# Substitutions in a minibinder against an EthD domain-containing protein

The starting design was a helical minibinder of 90 residues that could not be placed with confidence on its target, an EthD domain-containing protein from Pseudomonadota. All structures and binding outcomes described here were computed, and none was measured.

Target sequence, possibly a single domain of the protein: MLKLVAVWSAPKPEDREAFETAYANVHAPLARALPNLTSLETILVAEGLEGAEAGAYRFAIMTWPDKAALERDEQTPEWLALRADAGGMIERFGVTLVSSIGHDG

Starting binder sequence: SEEELEEVKEKMREHLDELIEELREIIGEDTPEEIVEEIKEGFIEQYGPYFIEIEDEEMMYKVLKIYLKKLFKMFRSDPEEFLEFARGAR

In silico complex, binder last:
Amino acid sequence: MLKLVAVWSAPKPEDREAFETAYANVHAPLARALPNLTSLETILVAEGLEGAEAGAYRFAIMTWPDKAALERDEQTPEWLALRADAGGMIERFGVTLVSSIGHDG
Amino acid sequence: SEEELEEVKEKMREHLDELIEELREIIGEDTPEEIVEEIKEGFIEQYGPYFIEIEDEEMMYKVLKIYLKKLFKMFRSDPEEFLEFARGAR
Repeated sequence: MLKLVAVWSAPKPEDREAFETAYANVHAPLARALPNLTSLETILVAEGLEGAEAGAYRFAIMTWPDKAALERDEQTPEWLALRADAGGMIERFGVTLVSSIGHDG
Repeated sequence: SEEELEEVKEKMREHLDELIEELREIIGEDTPEEIVEEIKEGFIEQYGPYFIEIEDEEMMYKVLKIYLKKLFKMFRSDPEEFLEFARGAR
């Protein structure tokens, strides 16, 4: 299985409710609409391990059967909408988003 | 560039004007035109930079359609919450 792991930094505390509204009502649904996606997992970070700083605010784990399935999704209007929304959230909330592609380990 | 951005915004505006007419049932015939315009222009201003990379105008139209449907469905579901969300962004 091919996986994409997206890591979001934390918005300002006063913006977190708005971030969560945008994420839940627009961003995550756009990701779920990808026609070749096998699964989407969304994670809200609660705490750092052993009292350490958490280092991230949210993770998303997206799974495809293989890279060909991801490449088909990259050509869809759903993918481009998702990408545009990610950019809009970065700009609106002043956050970072880092995405990495890998395989089942 | 500023020139590319303004060109993209103009293309988005043309497509959104067409889409608003196509999607009138979702938008709601009773939705005031100033609200529709506010949503349209706010979207263009916020997301315009991210549409520069979409070279194919047919693809741009499809992406805009997907997004506009979501925004107006969210608006129709809870208009006051949506407007607070959209206006309170900064």

Each variant was made from, and compared with, the best design up to that point, called the reference. All substitutions were in the binder.

## Met59Trp

Met59, in helix 3, had no reliable contacts in the starting design. Replacing it with tryptophan was predicted to be harmful. The variant's placement was also uncertain, so no contact explained the result, and methionine stayed.

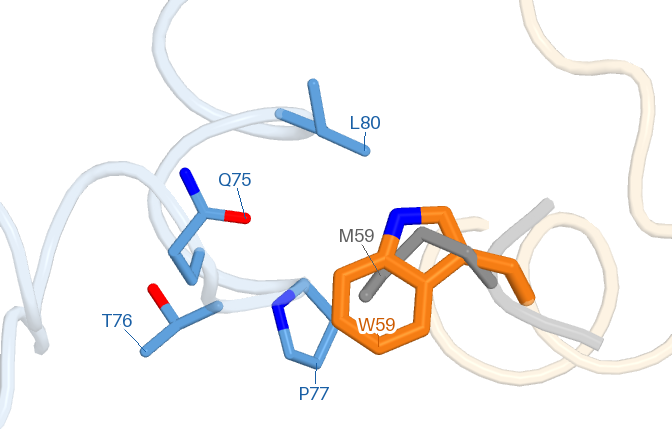
Met59Trp, with the old side chain in gray, the new one in orange, and target Gln75, Thr76, Pro77 and Leu80 in blue. Throughout, dashed lines are the polar contacts of just the one model drawn; the text follows the consensus of the predictions, so the two can differ.

## Ala89Asp

Ala89, in helix 4, likewise had no assignable partner. Aspartate was predicted to be harmless but no improvement, and was not kept. It only grazed target Arg92, forming no salt bridge despite the opposite charges.

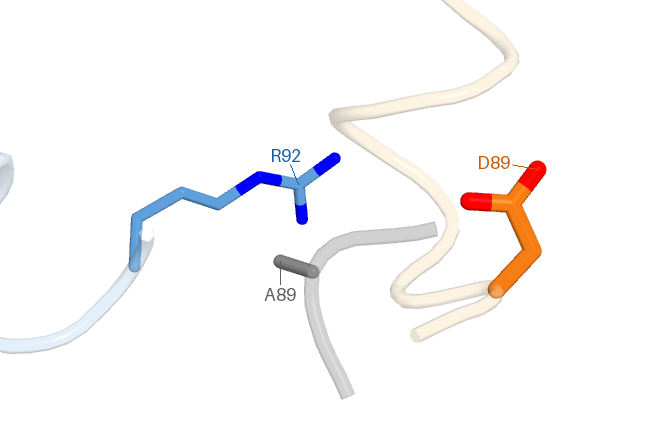
Ala89Asp beside target Arg92, with the old binder superimposed on the new pose.

## Tyr50Gln

Tyr50 lay in helix 2, with no dependable position against the target. The glutamine variant was expected to be a stronger binder and became the reference. Gln50 rested against target Ala84, Gly87 and Gly88 and hydrogen-bonded to Glu91. A slimmer side chain may have let the helix settle against these small residues.

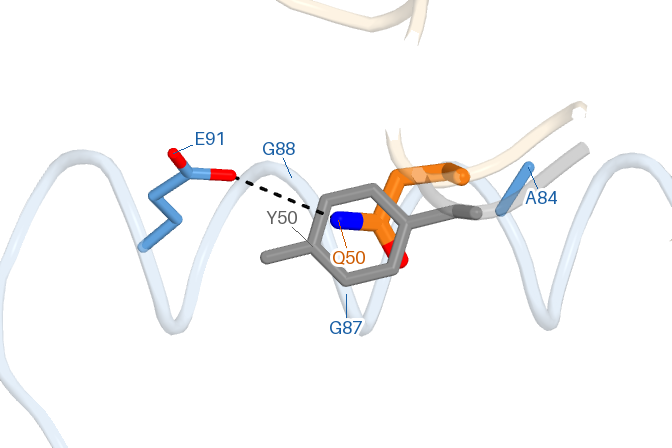
Tyr50Gln with target Ala84, Gly87, Gly88 and Glu91.

## Met74Trp

Met74, in helix 3, touched target Asn25. Tryptophan was expected to enhance affinity greatly and was carried forward. Its indole spread across target Thr21, Asn25 and Val26, while binder Glu81 replaced Phe85 against Thr21. The broad ring probably buried more of this target helix than methionine could.

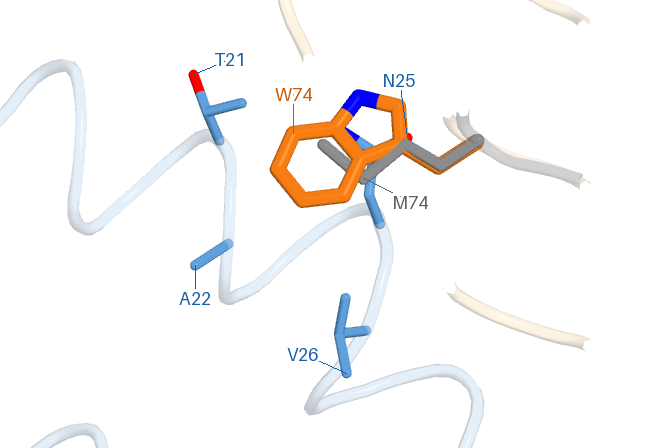
Met74Trp with target Thr21, Ala22, Asn25 and Val26.

## Leu71Trp

Leu71, also in helix 3, made only glancing contact with target Val26. Tryptophan here was predicted to destabilize the complex and was dropped. It engaged Val26 no better, and binder Phe85 lost contact with target Ala18. The added bulk may have disturbed nearby packing without covering new surface.

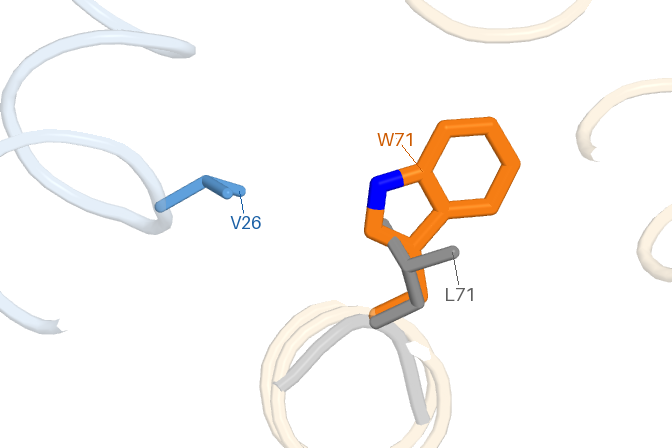
Leu71Trp beside target Val26.

## Trp74Gln

In the reference, Trp74 lay across target Thr21, Asn25 and Val26. The glutamine variant was expected to be a much weaker binder. Gln74 kept only Asn25, adding a hydrogen bond to its backbone. Elsewhere, binder Tyr47 gained target Asp85 and binder Phe85 lost target Ala18. The polar bond apparently could not replace the ring's packing, and tryptophan stayed.

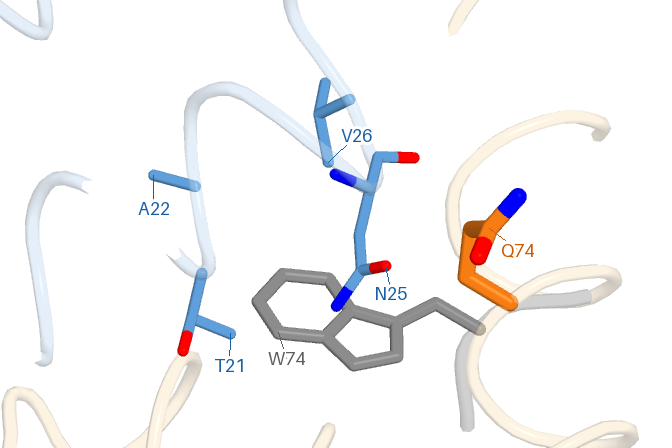
Trp74Gln with target Thr21, Ala22, Asn25 and Val26.

## Gln50Gly/Val63Ala/Tyr67Leu

Gln50 contacted target Ala84, Gly87, Gly88 and Glu91. In helix 3, Val63 sat against target Pro77, Leu80 and Ala81, while Tyr67 touched target Ala81 and Asp85, hydrogen-bonding to the aspartate's side chain and backbone. Together, the substitutions were predicted to be helpful, and this variant became the reference.

Gly50 merely brushed target Leu80 and Ala84, Ala63 kept valine's partners, and Leu67 met target Leu30 and Ala81. Binder Tyr47 traded target Gly88 for Asp85, binder Phe51 gained target Leu80, and binder Met59 moved from Leu80 to Thr76. Smaller side chains may have allowed a closer fit that outweighed the lost hydrogen bonds, though no single substitution could be credited.

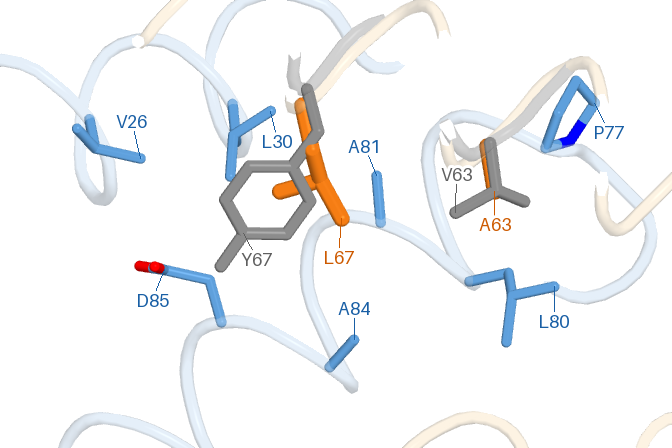
Tyr67Leu and Val63Ala with target Val26, Leu30, Pro77, Leu80, Ala81, Ala84 and Asp85.

## Met59Phe/Ala63Ile/Trp74Thr

Along helix 3, Met59 touched target Thr76 and Pro77, Ala63 met target Pro77, Leu80 and Ala81, and Trp74 now covered target Ala22 as well as Thr21, Asn25 and Val26. The combination was predicted to destabilize the complex severely and was set aside. The binder could no longer be placed reliably. Loss of the indole and crowding at position 63 were plausible causes, which this variant could not separate.

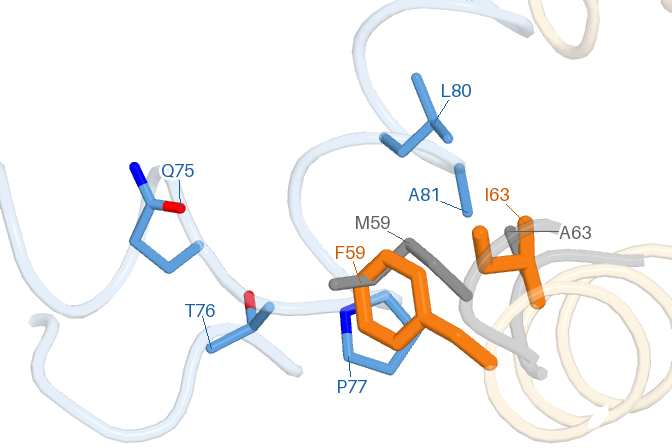
Ala63Ile and Met59Phe with target Gln75, Thr76, Pro77, Leu80 and Ala81.

## Tyr47Arg

Tyr47, in helix 2, lay against target Ala84 and Asp85 and hydrogen-bonded to the latter. Arginine was expected to reduce affinity, so tyrosine remained. Arg47 formed a salt bridge with Asp85 but gave up Ala84. Charges are costly to remove from water, and the ion pair was probably worth less than tyrosine's combined packing and hydrogen bond.

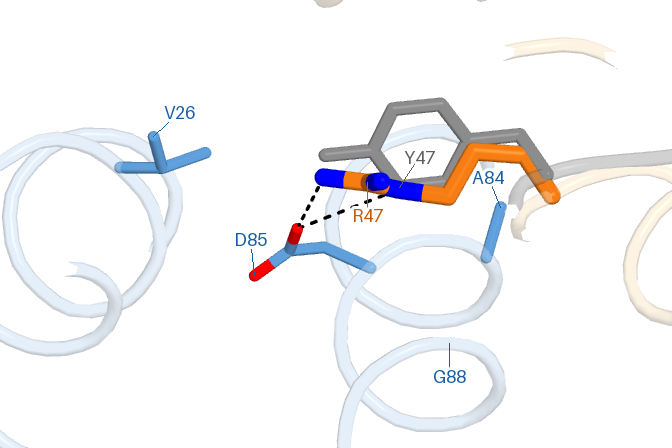
Tyr47Arg with target Val26, Ala84, Asp85 and Gly88.

## Trp74Ile

Trp74 spanned target Thr21, Ala22, Asn25 and Val26. Isoleucine was predicted to be very harmful and was not adopted. It reached only Asn25, and binder Phe85 lost target Ala18, although binder Gln46 gained target Gly88. Hydrophobicity alone seemed insufficient, since a short, branched side chain lacked the ring's reach.

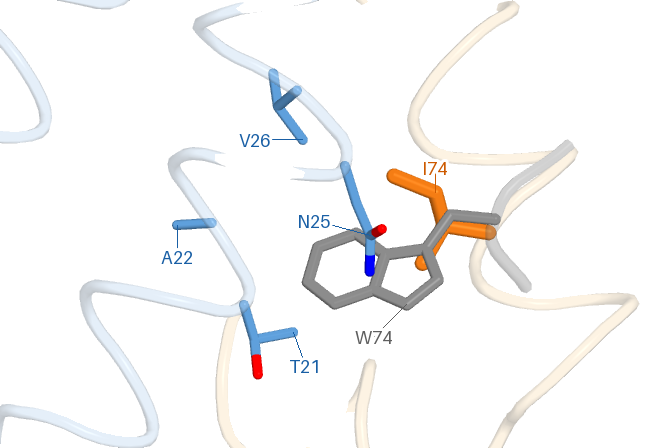
Trp74Ile with target Thr21, Ala22, Asn25 and Val26.

## Glu81Asp/Phe85Tyr/Ala89Ser

In helix 4, Glu81 touched target Thr21 and hydrogen-bonded to Asn25. Phe85 lay against target Ala18, Ala22 and Arg92, with a backbone hydrogen bond to that arginine, which binder Ala89 also touched. The substitutions were expected to leave affinity about unchanged, and the reference stood. Tyr85 preserved phenylalanine's contacts, whereas Asp81 and Ser89 only skimmed their partners. This suggested that positions 81 and 89 contributed little, unless opposing effects cancelled.

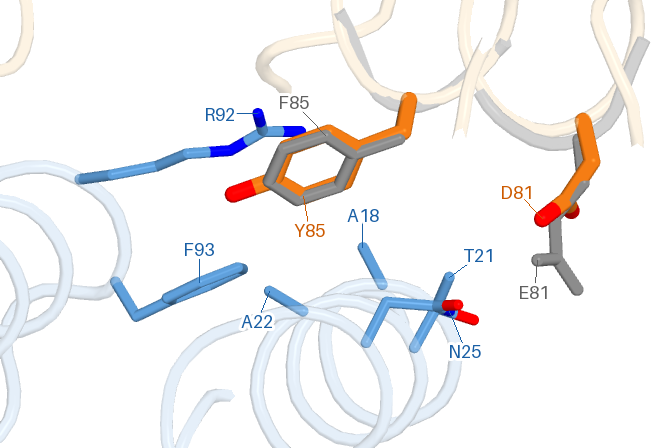
Phe85Tyr and Glu81Asp with target Ala18, Thr21, Ala22, Asn25, Arg92 and Phe93.

## Trp74Phe

Phenylalanine replaced the tryptophan covering target Thr21, Ala22, Asn25 and Val26. This variant was expected to be a weaker binder and was not kept. Phe74 held Thr21 and Asn25 but missed Ala22 and Val26. Binder Glu81 lost its hydrogen bond to Asn25, and binder Phe85 gained Thr21. The predicted penalty was smaller than for glutamine or isoleucine, consistent with a smaller aromatic face doing part of the indole's job.

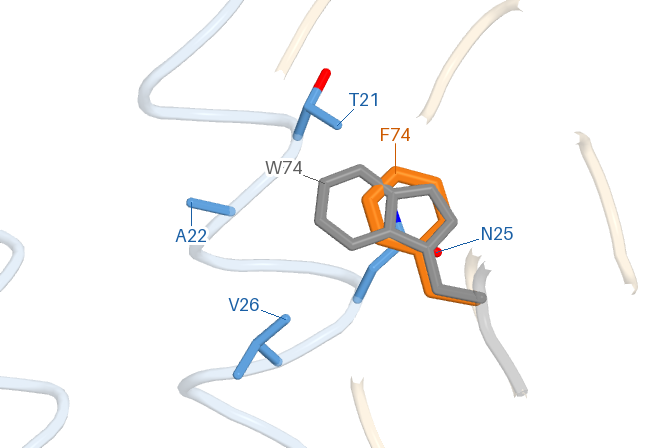
Trp74Phe with target Thr21, Ala22, Asn25 and Val26.

## Ala63Leu

Ala63 sat among target Pro77, Leu80 and Ala81. Leucine was expected to reduce affinity sharply, so alanine was retained. Leu63 lost Ala81, binder Phe51 and Ile54 both came off target Leu80, and binder Met59 shifted from target Thr76 to Leu80. The longer side chain probably acted as a wedge between the helices.

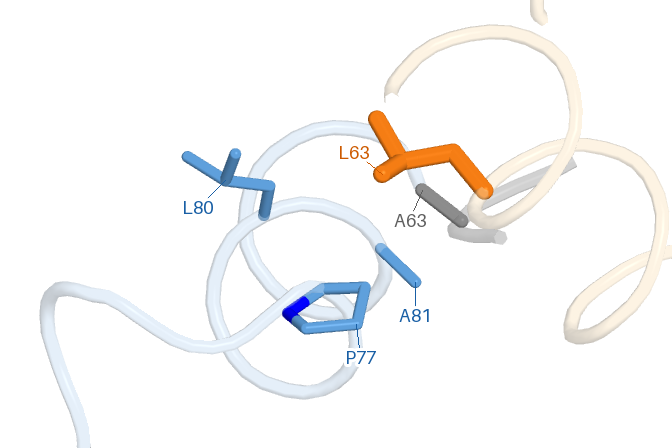
Ala63Leu with target Pro77, Leu80 and Ala81.

## Tyr47Trp/Ile54Val/Glu81Phe

Tyr47 engaged target Ala84 and Asp85, the loop residue Ile54 touched target Leu80, and Glu81 met target Thr21 and Asn25. Changing them together was predicted to be harmful, and the reference was unchanged.

Trp47 scarcely reached its partners and made no hydrogen bond, Val54 kept Leu80, and Phe81 lay on target Glu17, Ala18 and Thr21 without bonding to Asn25. Binder Gln46, Lys70 and Phe85 gained target Gly88, Val26 and Phe93, respectively. The new packing apparently did not offset the losses, though no one substitution could be blamed.

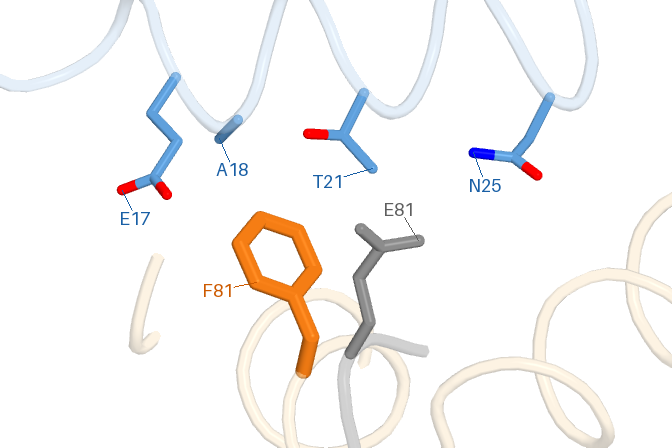
Glu81Phe with target Glu17, Ala18, Thr21 and Asn25.

## Met59Ile

Met59 rested on target Thr76, a loop residue, and Pro77. Isoleucine was predicted to be harmless, with no gain to carry forward. It kept only Pro77, suggesting that the Thr76 contact was dispensable.

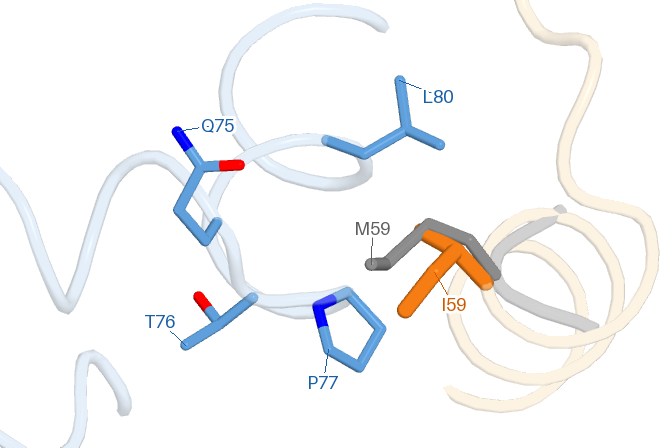
Met59Ile with target Gln75, Thr76, Pro77 and Leu80.

## Gly88Lys

The binder's Gly88, in helix 4, was in marginal contact with target Arg92. Lysine was predicted neither to stabilize nor to destabilize the complex appreciably, and glycine stayed. The contact remained marginal, which probably explained why the added positive charge mattered little.

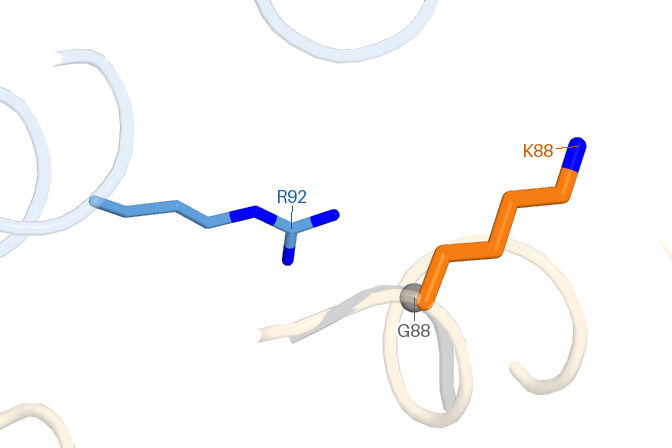
Gly88Lys beside target Arg92.

## Tyr50Gly/Val63Ala/Tyr67Leu/Met74Trp in the complex

The best design overall carried these four substitutions relative to the start. It had a confidently modelled interface and was expected to be a much stronger binder than the starting design.

Final binder sequence: SEEELEEVKEKMREHLDELIEELREIIGEDTPEEIVEEIKEGFIEQYGPGFIEIEDEEMMYKALKILLKKLFKWFRSDPEEFLEFARGAR

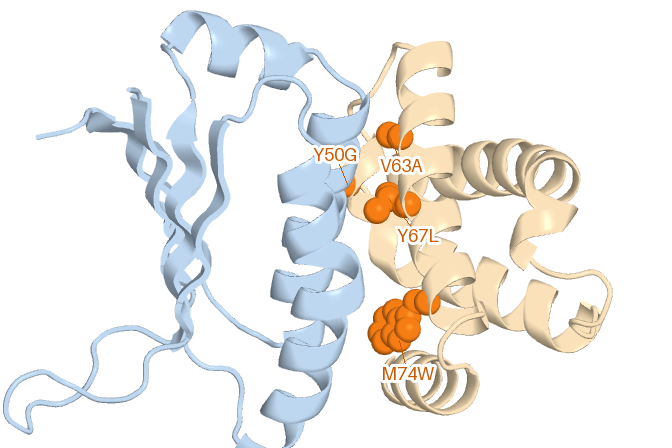
The whole final complex, with the target in pale blue, the binder in pale orange and the side chains that differ from the start as orange spheres.

## What this target wants from a binder

The predictions favored an interface centered on binder helix 3, with side-chain size matched to each site. Position 74 needed a broad aromatic face over target Thr21, Ala22, Asn25 and Val26, and tryptophan was the best residue tried. Position 63 favored a small side chain, such as alanine, against target Pro77, Leu80 and Ala81. Leu67 and Gly50 were favored together with Ala63, though their separate contributions remained unknown. Binder Lys62, Ile66 and Lys70 also lined the interface but were never varied.

On one flank, the predictions preferred tyrosine at position 47, combining packing on target Ala84 with a hydrogen bond to Asp85, while hydrophobic binder residues Phe51 and Ile54 covered target Leu80. On the other, either phenylalanine or tyrosine at position 85 lay against target Ala18, Ala22 and Arg92. Binder positions 88 and 89 tolerated the changes tried, and position 59 accepted isoleucine.

The predictions argued against shrinking Trp74, placing leucine at 63, adding tryptophan at 59 or 71, or trading Tyr47 for a salt bridge. Overall, they favored close packing across the target's helices over a new polar bond gained at its expense.